Mutating a minibinder against cytochrome c

The target was cytochrome c from Pseudomonadota: MGWSSLRVATALLAGLAAPAVAPSAALAGELSPAANYLLRCAGCHGVEGRGATESGIPPFPGLVDPFYRDEQGRTYLLHVPGVVSSSLSAKEIADVLNYIAARWAKAPAGIARFDATEVERRMAEPVADVVTFRRGLVEKYRAAGVDVAPYPWP

The starting minibinder had this sequence: QKTLTEEEREELEKIFEESFKKFRKWLKEKGYDLSENEYEVLEEYFGSNELKMLRFLMIVYGVSPKGSTPESAIEFFRNFVLKQ

The two are predicted to dock like this:
């Protein structure tokens, strides 16, 4: 592989005891929320957060606010498969969710920030069927006249 | 035909490197302000194996990689990247 051949030539000190290529350690301690979004979320939601409606991935721009302002909505956010199955810590999850709101909410100033304690608490709350749970939230928000991403699945 | 040839693999690496340079510029235009270390981590992650490089190119070309198989990602590469 052309990448590693140039870098192997400079690995003089075997005494470093085979550092795992730093991504896992550096990722855990040193990455910004923007970088974590790109690594963990953008593969599905895109660099611009536009989602992929035909694949069931909702867009963020102008459409995330009700989930962040509603107790059930905030619980839902902590049961989204991409969030739950990530290797991120509770603090990193909080930071990424806050980044998404800051970037794509219509009114980010009116949204309470997540912290690690809330993330842990809400992840521990049982949600048996996240698809049905989201559908109920969308119905509730639309009944209240609030913009929310269309749900592409039945 | 189900896997990349040696020549296609070499071309994939070249195209990935050039595409990642353009991607960095594009990220800045889209409001991402990453450090050099963060760009290195992203490049290492997306470039860590053939499937990740192929899926990265799908993202850059505006095609969702969700649900792609190794075979469909290779087909995308052959039909939309190499046939330029």

All structures and binding effects described here were predicted by computation, and none was measured in an experiment.

The first mutant was E38A, in the binder's second helix. The original glutamate hydrogen-bonded to both the backbone and the side chain of target S32, and rested against target A35. The predicted effect on binding was strongly negative, and the mutant could not be placed on the target with confidence. Alanine has no side-chain oxygens to accept hydrogen bonds, so the mutation likely removed a polar anchor. The starting design remained the parent sequence, the one on which the next mutation was made.

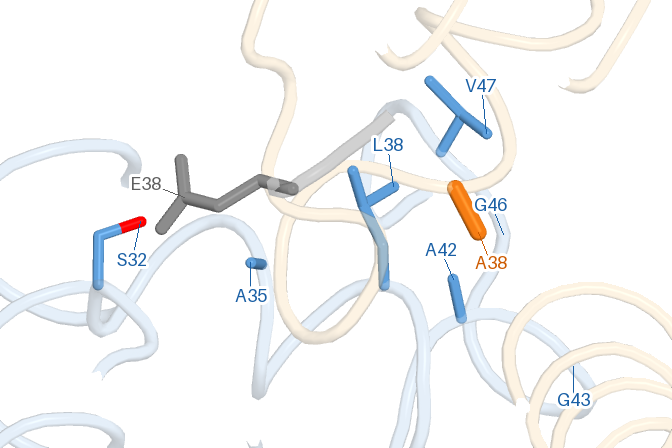
E38A laid onto the parent's pose near target S32, A35 and L38, with the old side chain in gray, the new one in orange and target residues in blue. Each close-up shows one of several predicted models, with close polar atoms joined by dashes; the description keeps to bonds found in a majority of the models.

L34S changed the loop between the binder's first two helices, where leucine lay against target A35 and L38. Engineered into the parent sequence, the mutation greatly loosened predicted binding. No reliable bound arrangement emerged, and the leucine stayed. Serine is small and polar, probably a poor cover for the two nonpolar target side chains.

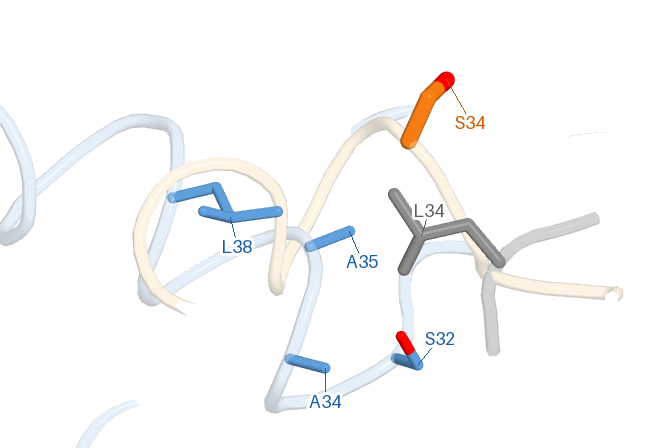
L34S superimposed on the parent's pose, beside target S32, A34, A35 and L38.

E43K reversed a charge in the binder's second helix, at a glutamate with no steady hold on the target. Applied to this binder, it was predicted to be roughly neutral for binding. The binder shifted its position, but lysine found no lasting partner either, which suggests that charge mattered little here. The mutation was not kept.

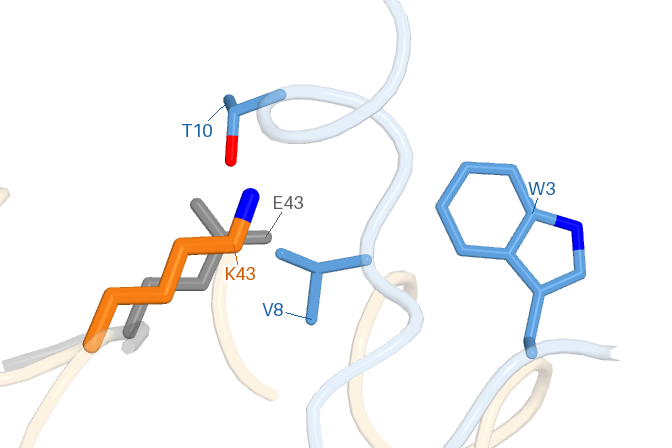
E43K, shown with target W3, V8 and T10.

E38Y put an aromatic ring in place of the binder glutamate that engaged target S32 and A35. Predicted affinity after the mutation was sharply reduced. The mutant had no convincing placement on the target and was dropped. Tyrosine can form hydrogen bonds, but a single hydroxyl at the end of a bulky ring probably could not reproduce the geometry of a compact carboxylate. Neither a smaller nor a larger side chain had stood in for glutamate.

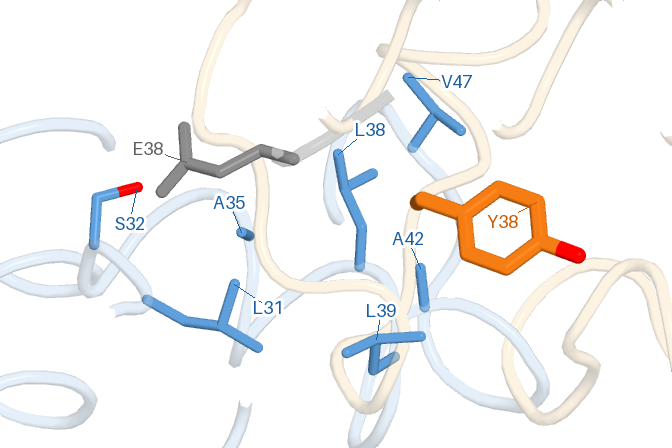
E38Y overlaid on the parent's pose, with target residues including L31, S32, A35 and L38.

K66M altered a loop later in the binder, where lysine hydrogen-bonded to the backbone of target S55 and leaned on target I57. According to the prediction, it probably improved binding. Methionine gave up the hydrogen bond, kept the contact with I57 and added one with target C44. A flexible, uncharged side chain may have settled more easily onto this nonpolar patch in the loop as it then stood. The mutant became the parent sequence.

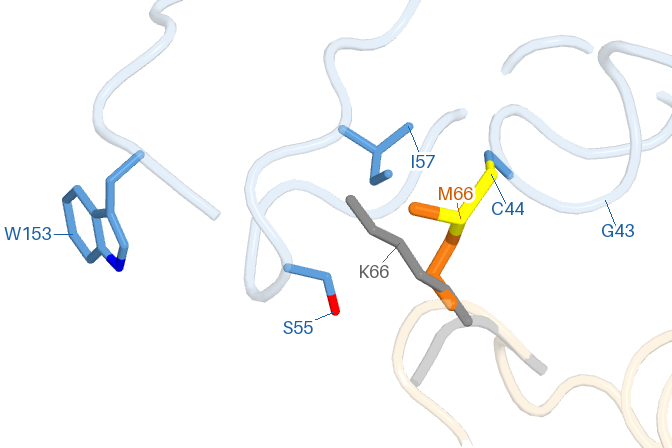
K66M among target G43, C44, S55, I57 and W153.

W26L replaced a tryptophan in the binder's first helix that touched target V47. Benchmarked against the parent sequence, the mutant ranked higher for predicted binding. Leucine made no persistent contact with the target, so the contacts do not explain the gain, although removing a large ring might have let its neighbors sit more comfortably. W26L was carried forward alongside K66M.

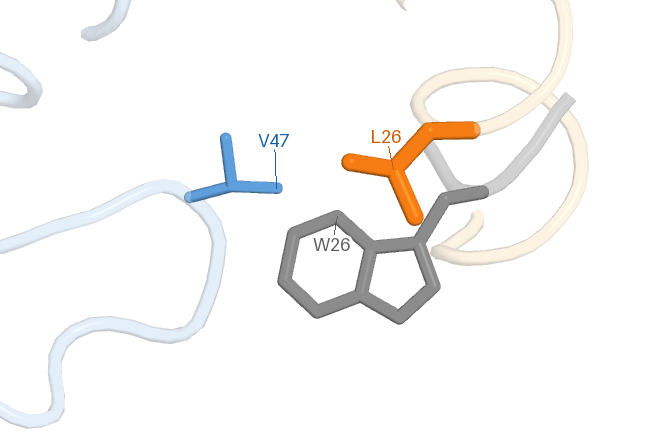
W26L next to target V47.

Y32G removed a side chain from the loop after the binder's first helix. The tyrosine nestled among target A34, Y37, L38, V47 and R103 and hydrogen-bonded to the backbone of V47. The computed effect on binding was severely negative, with no trustworthy bound pose to inspect. Glycine offers neither a ring nor a hydroxyl and also makes a loop more flexible, and any of these could have contributed. The parent sequence kept its tyrosine.

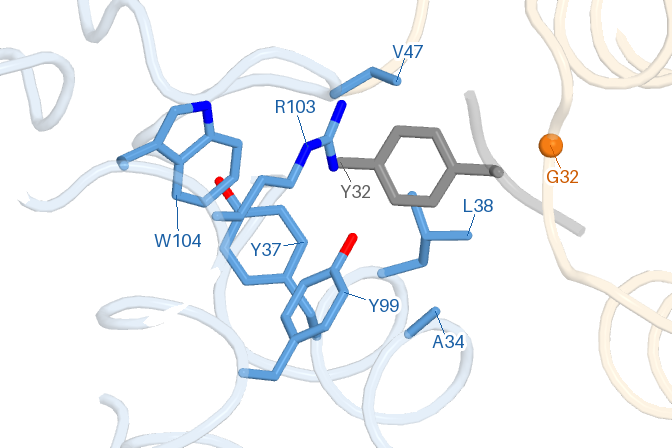
Y32G with target A34, Y37, L38, V47, Y99, R103 and W104.

M53Q, in the binder's third helix, replaced a methionine that lay against target W3. Built into the parent sequence, the mutation roughly preserved modelled binding. Glutamine had no stable target contact, the pose moved, and binder L34 lost its contact with target L38. The contact with W3 therefore seemed dispensable, but there was no gain and the mutation was left behind.

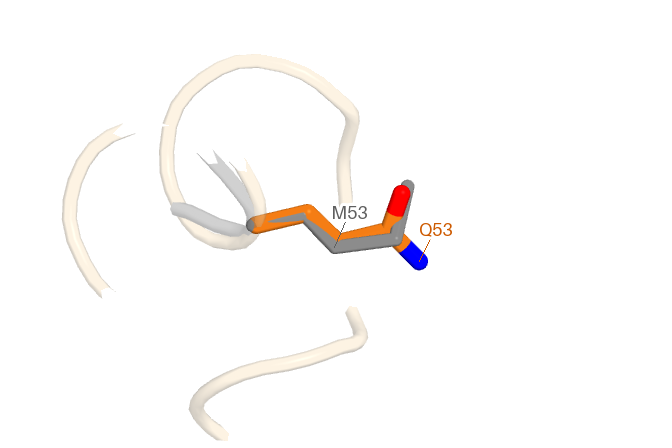
M53Q with the old binder laid onto the new pose, and no target residue near enough to draw.

E44D shortened an acidic side chain in the binder's second helix that had no regular partner on the target. In this binder it was predicted to be about neutral. Aspartate likewise made no consistent contact, and keeping the same charge at such a position presumably changed little for the target. The parent sequence stayed as it was.

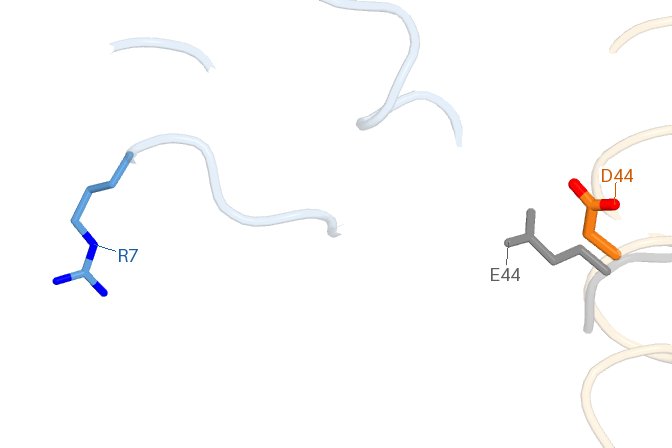
E44D, shown with target R7.

E38A was then made in the parent sequence carrying W26L and K66M, where the binder's glutamate still hydrogen-bonded to target S32 and touched target A35. Computed affinity was again greatly reduced, and again no dependable pose was found. The gains elsewhere apparently could not make up for the loss of this anchor, so the glutamate was retained.

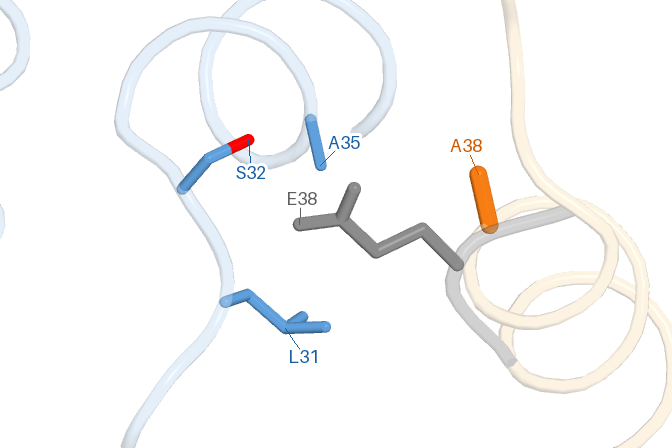
E38A laid onto the pose of the updated parent, near target L31, S32 and A35.

L27M exchanged one hydrophobic side chain for another in the binder's first helix, where leucine pressed against target L38 and V47. By the prediction, it probably impaired binding. Methionine reached the same residues, while binder F23 lost its contact with target V47 and binder Y32 gained one with target Y99. Branched leucine may have fitted this cluster better than the longer, more flexible methionine. The mutant was set aside.

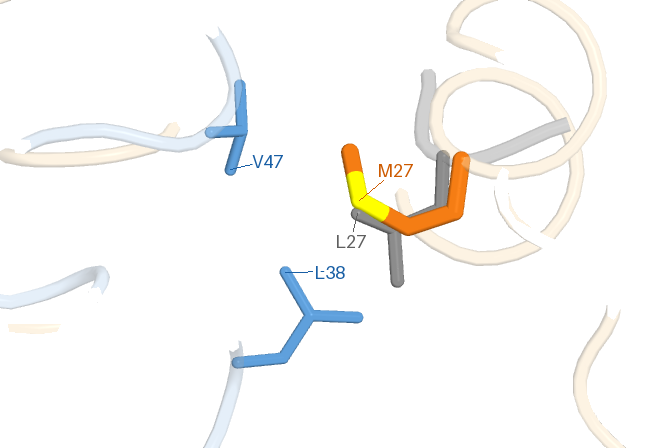
L27M beside target L38 and V47.

P65F changed the binder loop residue next to M66, a proline that only grazed target G43. Compared with the parent sequence, the mutant ranked higher for computed binding. Phenylalanine lay against G43, and the two residues formed a hydrogen bond between their backbones. Glycine leaves the target's main chain exposed, which can suit a flat ring. Replacing proline also frees the loop's geometry and supplies a backbone NH, so the gain may have come from the main chain as well as the ring. P65F joined the parent sequence.

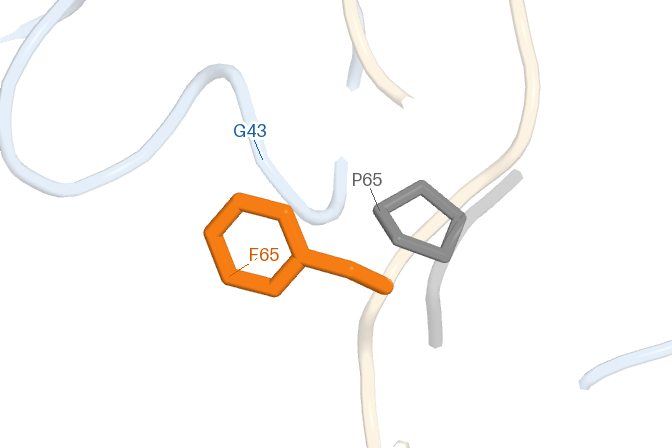
P65F next to target G43.

Y32F removed only the hydroxyl of the binder's loop tyrosine, which now touched target A34, Y37, L38, V47, Y99 and R103 and hydrogen-bonded to the V47 backbone. The predicted effect on binding was strongly negative. Phenylalanine still met target L38, V47 and R103, but the hydrogen bond was gone, along with the contacts to A34, Y37 and Y99. The hydroxyl likely both tied the residue to the target's backbone and held the ring in position. Tyrosine was kept.

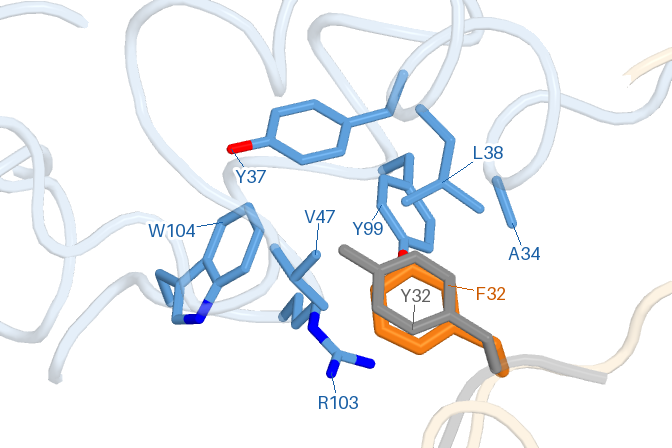
Y32F with target A34, Y37, L38, V47, Y99, R103 and W104.

M66K restored the binder's original lysine in place of the methionine resting on target C44 and I57. Engineered into the parent sequence, it left predicted binding about the same. Lysine now touched both C44 and I57, as methionine had. With F65 next door, the loop may have presented the hydrocarbon part of either side chain to this patch, a reminder that a mutation's value can depend on the rest of the sequence. Methionine stayed in the parent.

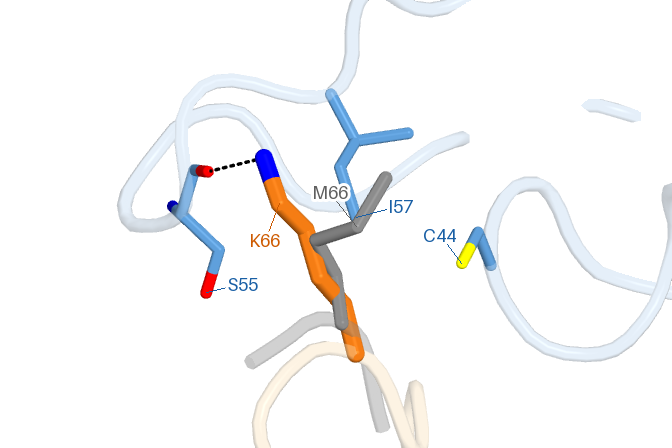
M66K near target C44, S55 and I57.

Y45E put an acid in the binder's second helix where tyrosine had leaned on target L39. Applied to this binder, it was predicted to be roughly neutral. Glutamate also touched L39, and binder V41 picked up a contact with target L27. The methylene groups of glutamate may have supplied enough packing, or the added contact may have offset a loss. The mutation was not carried forward.

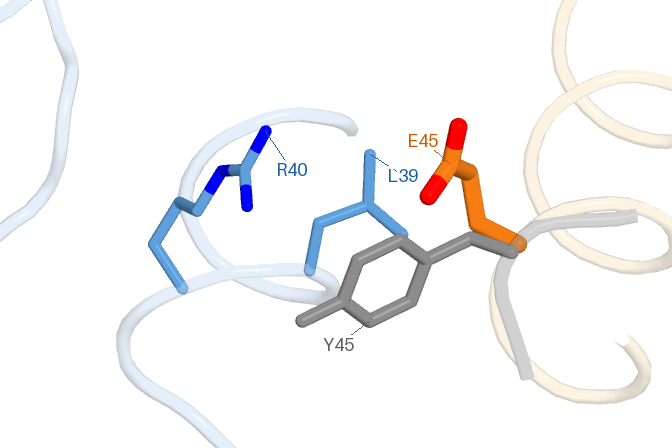
Y45E beside target L39 and R40.

K30G removed a lysine side chain at the end of the binder's first helix. That residue lay against target V47 and E48, formed a salt bridge with E48, and hydrogen-bonded through its own backbone to target R103. Expected affinity after the mutation was reduced. Glycine retained only the backbone hydrogen bond. Losing the charge pair and the packing was the likely cost, though glycine may also have loosened the helix end. The lysine was kept.

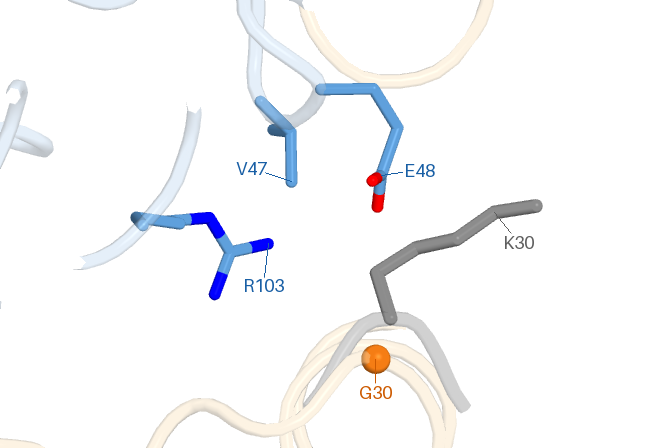
K30G with target V47, E48 and R103.

The best design overall was W26L/P65F/K66M, which ranked far above the start for predicted binding and had a confidently modelled interface. Its sequence was: QKTLTEEEREELEKIFEESFKKFRKLLKEKGYDLSENEYEVLEEYFGSNELKMLRFLMIVYGVSFMGSTPESAIEFFRNFVLKQ

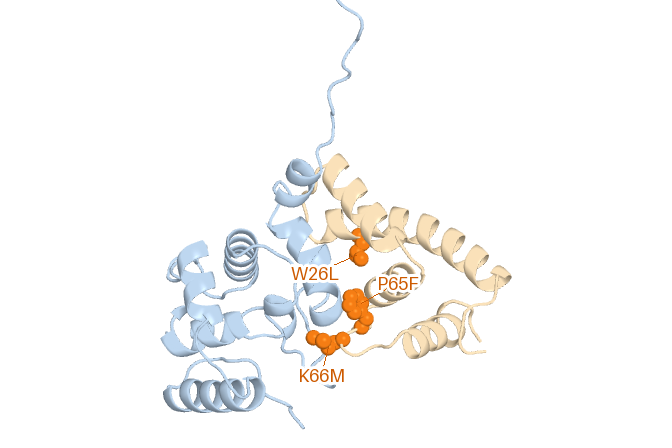
The whole final complex, with the target in pale blue, the binder in pale orange and the side chains of W26L/P65F/K66M as orange spheres.

Against this target, the predictions favored a hydrophobic contact surface held in place by specific hydrogen bonds. The binder needed tyrosine at position 32, with its ring against target L38, V47 and R103 and its hydroxyl reaching the V47 backbone, and glutamate at position 38 to engage target S32. Leucines at binder positions 27 and 34 covered target L38, and lysine at position 30 paired with target E48. Binder F23, V41, L42 and I59 added further packing in the final model, though none was tested by mutation.

In the binder's later loop, the predictions preferred phenylalanine to proline at position 65, against target G43. Position 66 suited a long side chain lying on target C44 and I57, with methionine ahead at first and lysine comparable in the final background. Leucine was favored over tryptophan at binder position 26, while positions 43, 44, 45 and 53 tolerated the substitutions tried. The changes to avoid, by these predictions, were above all removing the hydroxyl or ring of binder Y32, trading E38 for a small or aromatic residue, and making L34 small and polar. Methionine at position 27 and glycine at position 30 carried smaller but clear penalties.